Side-chain replacements in a minibinder against a bacterial PilZ domain protein

A tyrosine, the last of three in a row on one strand, stood out in the site on this bacterial PilZ domain-containing protein. An 89-residue minibinder lay across that strand and the nearby loops, using its first and third helices. All structures and binding outcomes here were computed, not measured.

Target sequence: MNNQERRSYPRVKLITKVTNVAGDFFHYYYSRDLSLGGIFLETREPFPVGTQVNLEFPLPGIARRVAVRGKVVRMVASEEKDPSVVPGMGIQFSPIDEETQGMLAEFIANIMTR

Starting binder: SEEEEERERLERQFFYRLQDLARLANRFLRERRREGVSERAFRRKKREMGRRLDEFERRFEEAVERGIVDPEFVRRILRRFRRRILRAA

Predicted complex (target, then binder):
């Protein structure tokens, strides 16, 4: 999927656990803009672009938690030229198995239809 | 709505505070791994982290009463912080 194309995925509120960051024990983020290919994690201290992470987050209405691997592919700093910009980092998912993709697709479809 | 936007702003601010707490806890746990930290100095820092957790829990309960945050998940996170800090040696 081309990341340059605009997406019409739903915005969701998730608390995302991130692991596999060396030397640290707790990383929890409020997240929005979930898609089949990635997620945006809100933070004033993003990881460097290229950082590999494990993500775990619940999906409202789905009993299982999503567990995926990903990589930081961009960051957004606060107060660049628009104070309404929410700082954070975009995570691109590594290839995900069919079951996990199915869970994400089901959740997104349910939100789109209500 | 204007009320929903304000709630989102407050919720975001709360999660920034949770991230600040996590950074303090991560620093505390990393310092135990460092050469040169005495047992007495580490226990003093552990008590200080405990006080910071207590202060954050008060803010959390206020946020729950105001409907700003989901209480169940955050309580689980705070229990993990406290457990990990208490067991640090």
């Amino acid at each position: 999927m081309n990341n340059q194309e605009r997406r019409s995925y739903p915005r969701v509120k998730l608390i995302t656990k991130v692991t596999n960051v060396a030397g640290d024990f707790f990383h929890y983020y409020y997240s929005r803009d979930l898609s089949l290919g990635g997620i945006f994690l809100e933070t004033r201290e993003p990881f460097p672009v290229g950082t590999q992470v494990n993500l775990e987050f619940p999906l409202p209405g789905i009993a299982r938690r999503v567990a995926v691997r990903g990589k930081v592919v961009r960051m957004v700093a606060s107060e660049e030229k628009d104070p309404s910009v929410v700082p954070g980092m975009g995570i691109q998912f590594s290839p995900i198995d069919e079951e996990t993709q199915g869970m994400l697709a089901e959740f997104i479809a349910n939100i789109m239809t209500r | 709505s204007e009320e929903e936007e304000e709630r989102e702003r407050l919720e975001r601010q709360f999660f920034y505070r949770l991230q600040d707490l996590a950074r303090l806890a991560n620093r505390f746990l990393r310092e135990r791994r460092r050469e040169g930290v005495s047992e007495r100095a580490f226990r003093r820092k552990k008590r200080e982290m405990g006080r910071r957790l207590d202060e954050f829990e008060r803010r959390f309960e206020e946020a729950v009463e105001r409907g700003i945050v989901d209480p169940e998940f955050v309580r689980r996170i705070l229990r993990r912080f406290r457990r990990r800090i208490l067991r640090a040696a």

Each mutant was compared with the parent, meaning the best design up to that point. All replacements were in the binder.

The first mutant was Tyr16Phe + Ala89Leu. Tyr16, on the first helix, had rested against target Thr43 and Arg44, while the terminal Ala89 had no lasting target contact. The pair was expected to improve binding and became the parent. Phe16 also reached target Glu42 and Pro87, and binder Phe15 picked up target Tyr28 and Tyr29. Leu89 stayed off the interface, so a better-seated ring seemed the likelier cause, though neither replacement was tested alone.

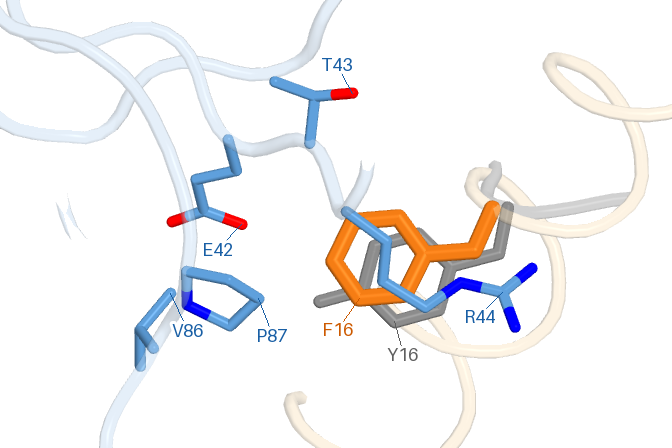
Tyr16Phe beside target Glu42, Thr43, Arg44 and Pro87, with the old side chain gray, the new one orange and target residues blue. Here and below, any dashes link polar atoms that lie close in one sampled model; the text counts only contacts that most of the models share.

Arg12Val replaced a first-helix arginine that formed a salt bridge with target Glu42 and touched Val86, close to the like charges of Arg11 and Arg32. In predicted binding, the advantage went to the parent. Valine only grazed target Arg32, Glu42 and Val86, and apparently offered little in exchange in this background.

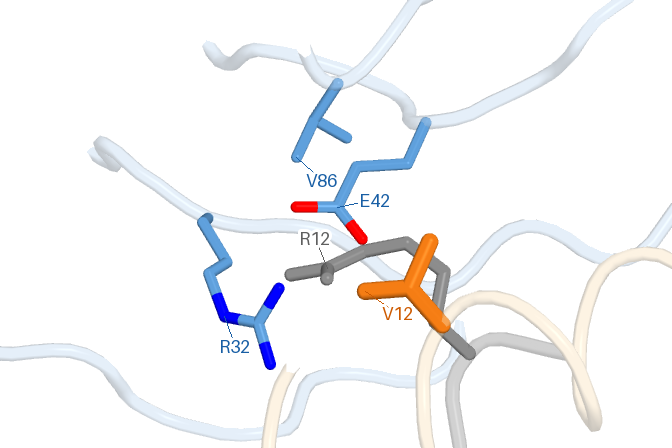
Arg12Val with target Arg32, Glu42 and Val86.

Phe16Arg + Arg30Tyr changed the ring lying on target Glu42, Thr43, Arg44 and Pro87, along with a first-helix arginine paired with target Asp24. Under these replacements, predicted affinity went down sharply. No reliable pose emerged. A positive charge beside target Arg44 may have been unfavorable, but the two effects could not be separated.

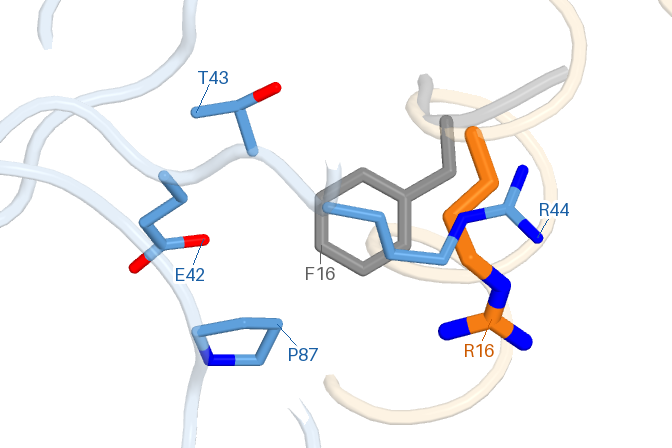
Phe16Arg overlaid on the parent's pose, with target Glu42, Thr43, Arg44 and Pro87.

Phe16Glu put an acid in place of that same ring. The mutant's modelled affinity was far lower than the parent's. Glu16 held no stable contact, the binder shifted, and its Glu11 lost target Tyr30. A carboxylate probably could not replace the broad face that the ring laid on the target.

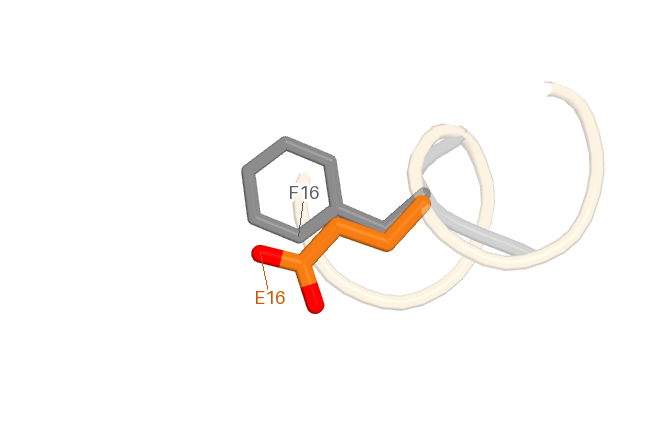
Phe16Glu, with the parent binder overlaid on the mutant's pose.

Arg23Lys changed a first-helix residue that lay against target Glu45 and near Arg44. With lysine introduced, computed affinity held steady, and the parent was kept. Lys23 formed a salt bridge with Glu45, suggesting that either long, basic side chain suited this spot.

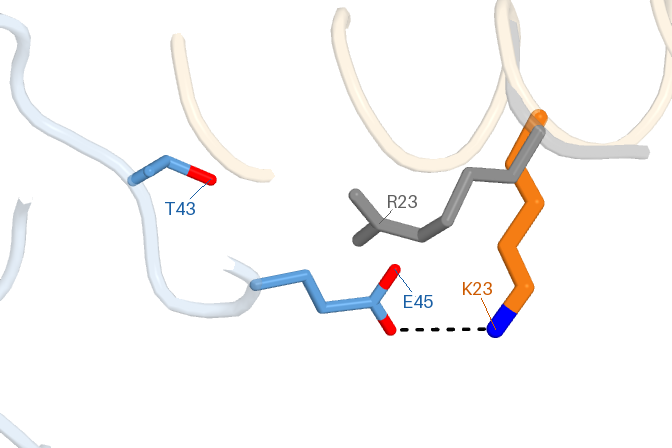
Arg23Lys with target Thr43 and Glu45.

Glu11Phe removed a first-helix acid that paired with target Lys13 and Arg32 and both touched and hydrogen-bonded to Tyr30. It was expected to improve binding and was carried forward. Phe11 lay against Tyr30, binder Glu8 took over the hydrogen bond, and binder Arg33 gained one to the backbone of target Gly23. Ring-to-ring packing, with a neighbor covering the polar role, plausibly outweighed the lost salt bridges.

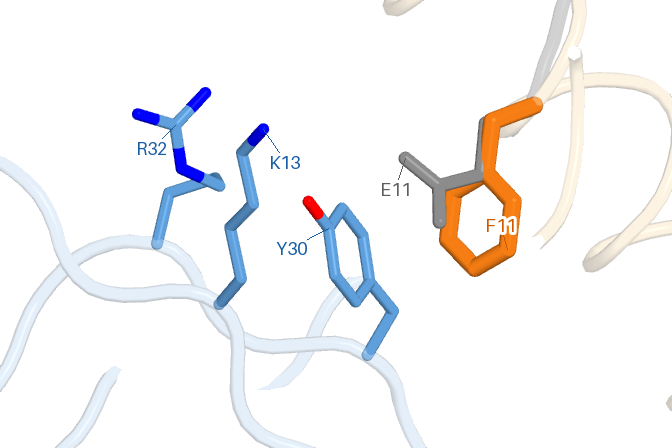
Glu11Phe with target Lys13, Tyr30 and Arg32.

Arg12Lys kept the charge of the residue touching target Glu42 and Val86. The predicted advantage lay with the parent, by a wide margin. Lys12 lost both partners and moved against target Tyr30, still near Arg32, while binder Phe16 lost Glu42. Charge alone seemed insufficient, and the rearrangement may have added to the cost.

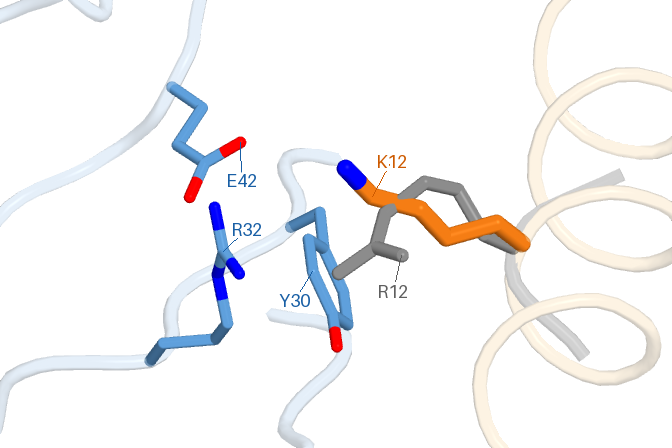
Arg12Lys with target Tyr30, Arg32 and Glu42, the parent overlaid on the mutant's pose.

Phe16Leu placed an aliphatic side chain where the ring met target Glu42 to Arg44 and Pro87. Under this replacement, modelled affinity dropped steeply. Leu16 found no lasting partner, and binder Gln19 no longer packed against target Thr43. The patch appeared to need an aromatic ring's size and flatness as well as hydrophobicity.

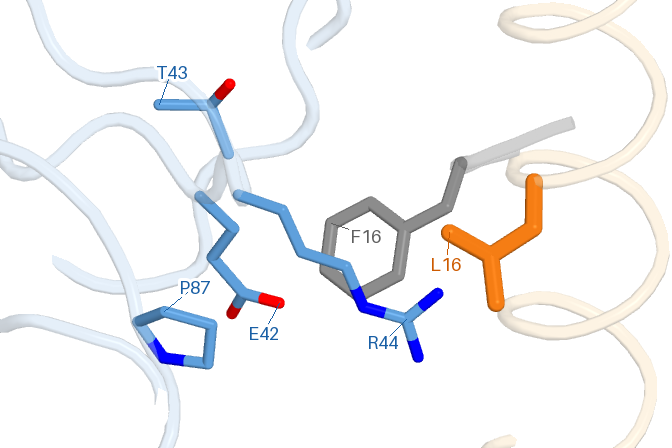
Phe16Leu with target Glu42, Thr43, Arg44 and Pro87.

Asn26His altered a first-helix residue that touched target Asp24 and Phe26 and hydrogen-bonded to the backbone of Phe25 and Phe26. The mutant's computed affinity was lower than the parent's. His26 kept only Asp24, binder Ala25 and Leu29 lost target Phe26, and the salt bridge from binder Arg30 broke. The compact amide probably fitted the loop backbone in a way the bulkier imidazole could not.

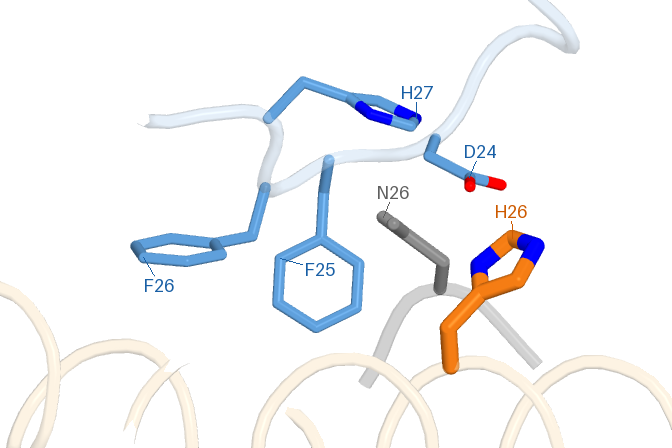
Asn26His with target Asp24, Phe25, Phe26 and His27.

Phe16Gln offered a neutral amide to the ring's patch around target Thr43 and Pro87. With glutamine introduced, predicted affinity fell a long way. Gln16 made no persistent contact, binder Arg12 lost target Val86, and binder Gln19 lost its hydrogen bond to the Glu42 backbone. The ring seemed to hold its neighbors in place too.

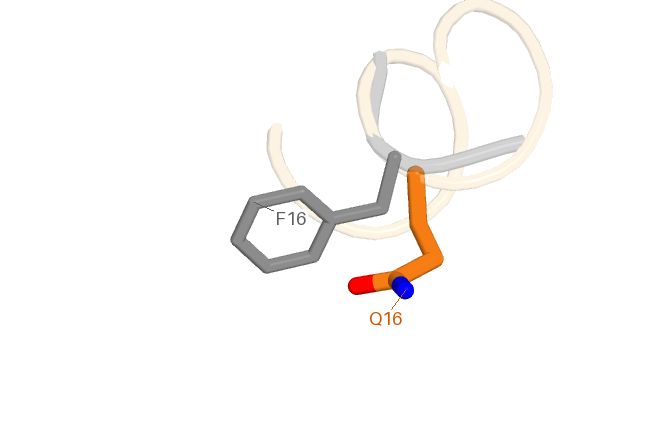
Phe16Gln, with the parent binder overlaid on the mutant's pose.

Phe81Leu changed a third-helix ring that sat against target Phe26 and Tyr28. It was expected to leave binding as it was, and the parent stayed. Leu81 retained Phe26, while binder Phe73 gained Tyr28, perhaps compensating. Aromaticity appeared dispensable here.

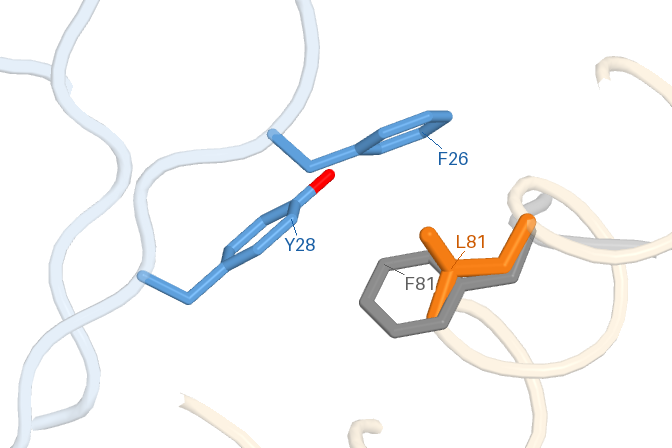
Phe81Leu with target Phe26 and Tyr28.

Glu8Trp + Phe16Ser replaced the first-helix acid bonded to target Tyr30 and Arg32, together with the ring on the Thr43 patch. In predicted binding, the parent had a large advantage. The pose moved: Trp8 lay against target Lys13 and Tyr30, Ser16 had no stable contact, and binder Arg12 lost Glu42 and Val86. Losing the ring could have been enough, so the tryptophan's own effect remained unknown.

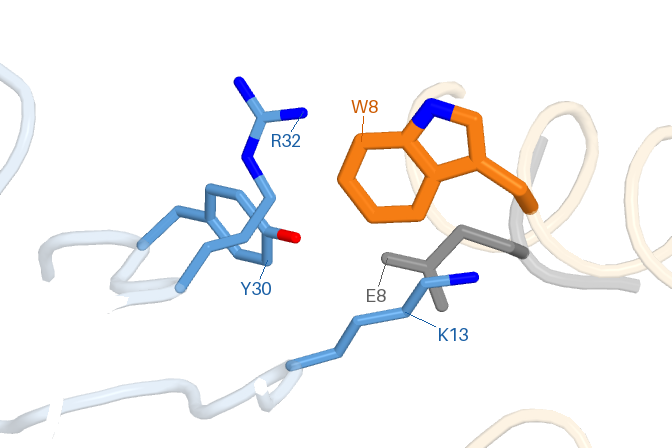
Glu8Trp with target Lys13, Tyr30 and Arg32, the parent overlaid on the mutant's pose.

Phe16Leu + Leu29Pro changed that ring again, plus a first-helix leucine resting on target Phe25 and Phe26. Under the pair, computed affinity went down sharply. The binder could not be placed with confidence. Leu16 had already been costly alone, and proline, lacking a backbone NH, may also have disrupted the helix.

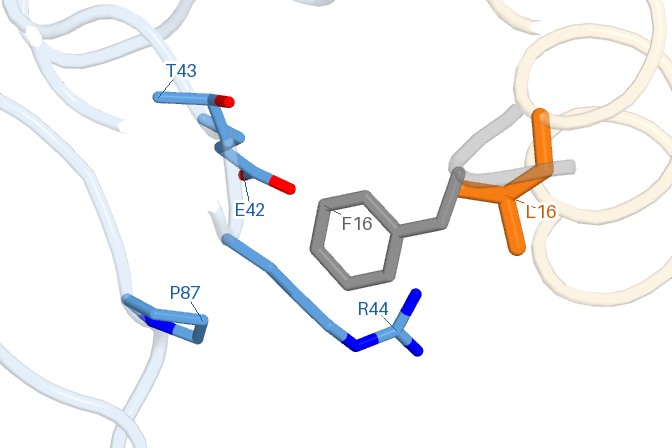
Phe16Leu with target Glu42, Thr43, Arg44 and Pro87.

Phe81Met put a flexible chain in place of the ring touching target Phe26 and Tyr28. The mutant's predicted affinity was higher, and it became the parent. Met81 kept Phe26 and binder Phe73 gained Tyr28, much as with leucine. Methionine may have conformed better to Phe26, but the contacts did not explain the difference.

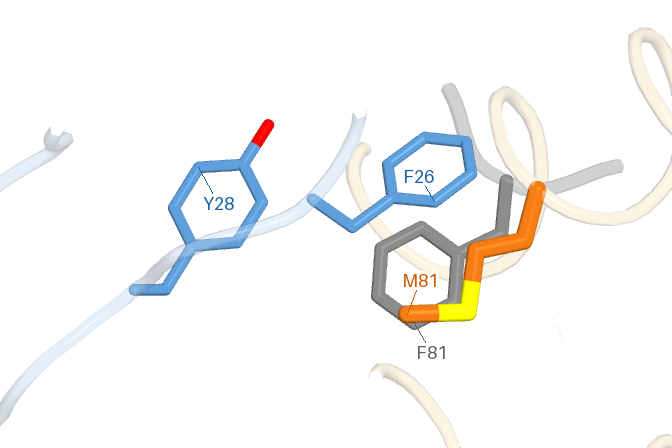
Phe81Met with target Phe26 and Tyr28.

Arg12Val was tried again, now alongside Phe11 and Met81, with the arginine still touching target Glu42 and Val86. With valine introduced, modelled affinity held steady, and the parent was retained. This time Val12 packed against target Tyr30, which may have offset the lost salt bridge. Its cost apparently depended on the rest of the binder.

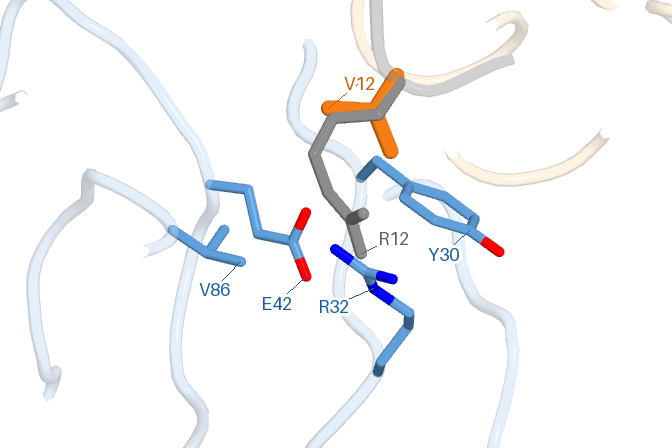
Arg12Val with target Tyr30, Arg32, Glu42 and Val86.

Arg12Tyr put a ring in place of the same partner of target Glu42 and Val86. It was expected to weaken binding greatly. Tyr12 lay against target Tyr30, the pose shifted, and binder Glu8 lost its hold on Tyr30 and its packing against Arg32. Lysine had also displaced Glu8, so longer side chains turning toward Tyr30 may have caused crowding that valine avoided.

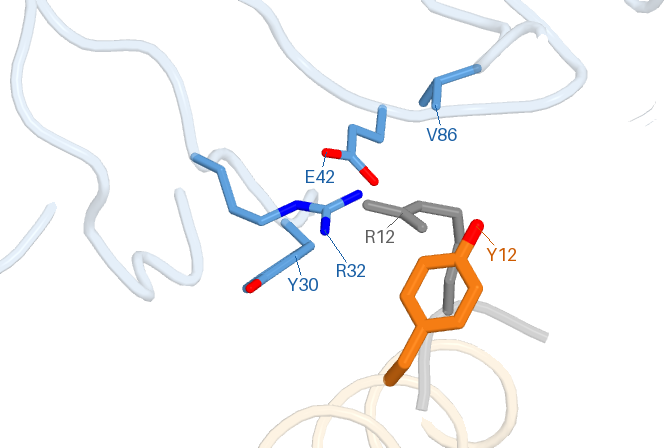
Arg12Tyr with target Tyr30, Arg32, Glu42 and Val86.

Arg30Leu removed the binder's salt bridge to target Asp24. Against the parent, predicted binding was a tie, and the replacement was not kept. Leu30 packed against target Phe25, while binder Asn26 lost its hydrogen bond to that residue's backbone. The new hydrophobic contact seemed roughly to balance the polar losses.

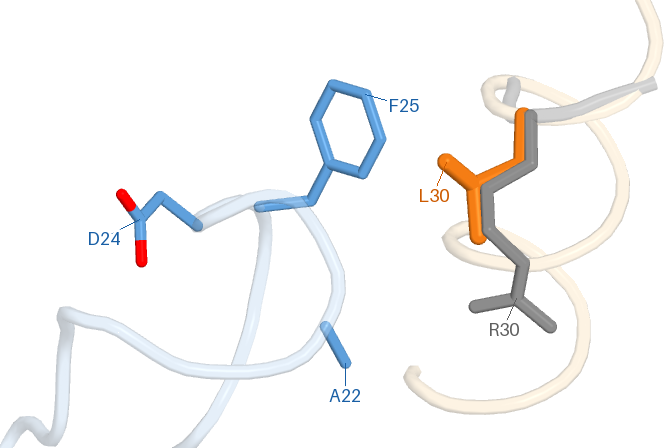
Arg30Leu with target Ala22, Asp24 and Phe25.

Phe15Leu shrank a first-helix ring that spanned target Ile15, Tyr28, Tyr29 and Tyr30. Under this replacement, computed affinity went down. Leu15 reached only Ile15 and Tyr30, probably being too small to cover the run of tyrosines.

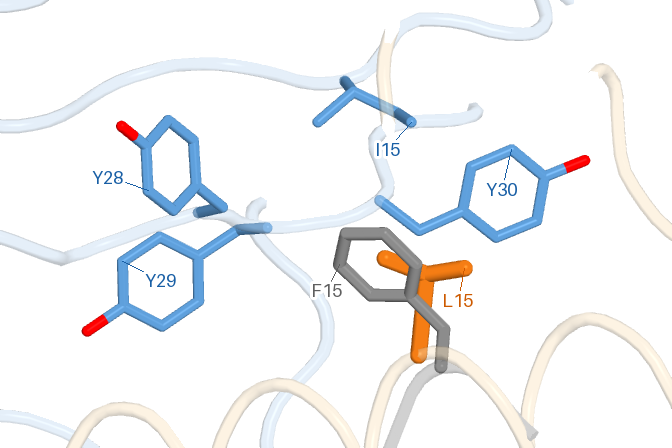
Phe15Leu with target Ile15, Tyr28, Tyr29 and Tyr30.

The best design was the Phe81Met mutant, carrying Glu11Phe + Tyr16Phe + Phe81Met + Ala89Leu relative to the start. It had a confidently modelled interface and was predicted to bind far better than the starting binder.

Final binder: SEEEEERERLFRQFFFRLQDLARLANRFLRERRREGVSERAFRRKKREMGRRLDEFERRFEEAVERGIVDPEFVRRILRRMRRRILRAL

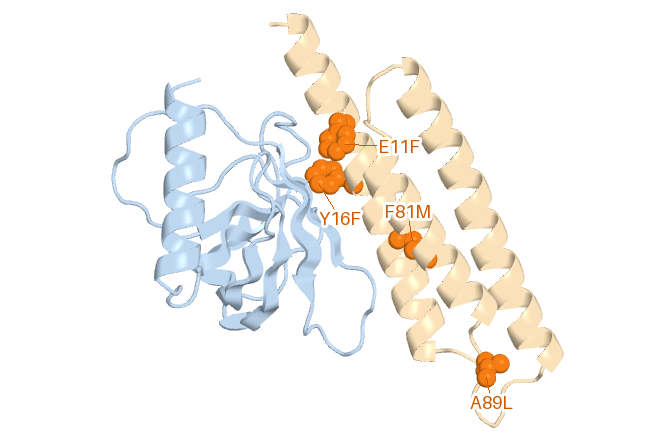
The final complex, with the target pale blue, the binder pale orange and side chains that differ from the start as orange spheres.

Overall, the predictions favored three phenylalanines on the binder's first helix: Phe11 on target Tyr30, Phe15 across Ile15 and the tyrosine strand, and Phe16 on Glu42 to Arg44 and Pro87. Position 16 appeared especially demanding, since every mutant without an aromatic ring there fared far worse. Polar support came from binder Glu8 at target Tyr30 and Arg32, Gln19 at Thr43 and the nearby backbone, and Asn26 at the backbone of Phe25 and Phe26, though only Asn26 was replaced on its own.

Arginine was the most dependable choice at binder position 12, facing target Glu42, and valine matched it only in the later background. Against target Phe26, methionine was preferred at position 81. Position 23 accepted lysine or arginine, and position 30 arginine or leucine. The predictions argued against non-aromatic residues at 16, lysine or tyrosine at 12, leucine at 15 and histidine at 26.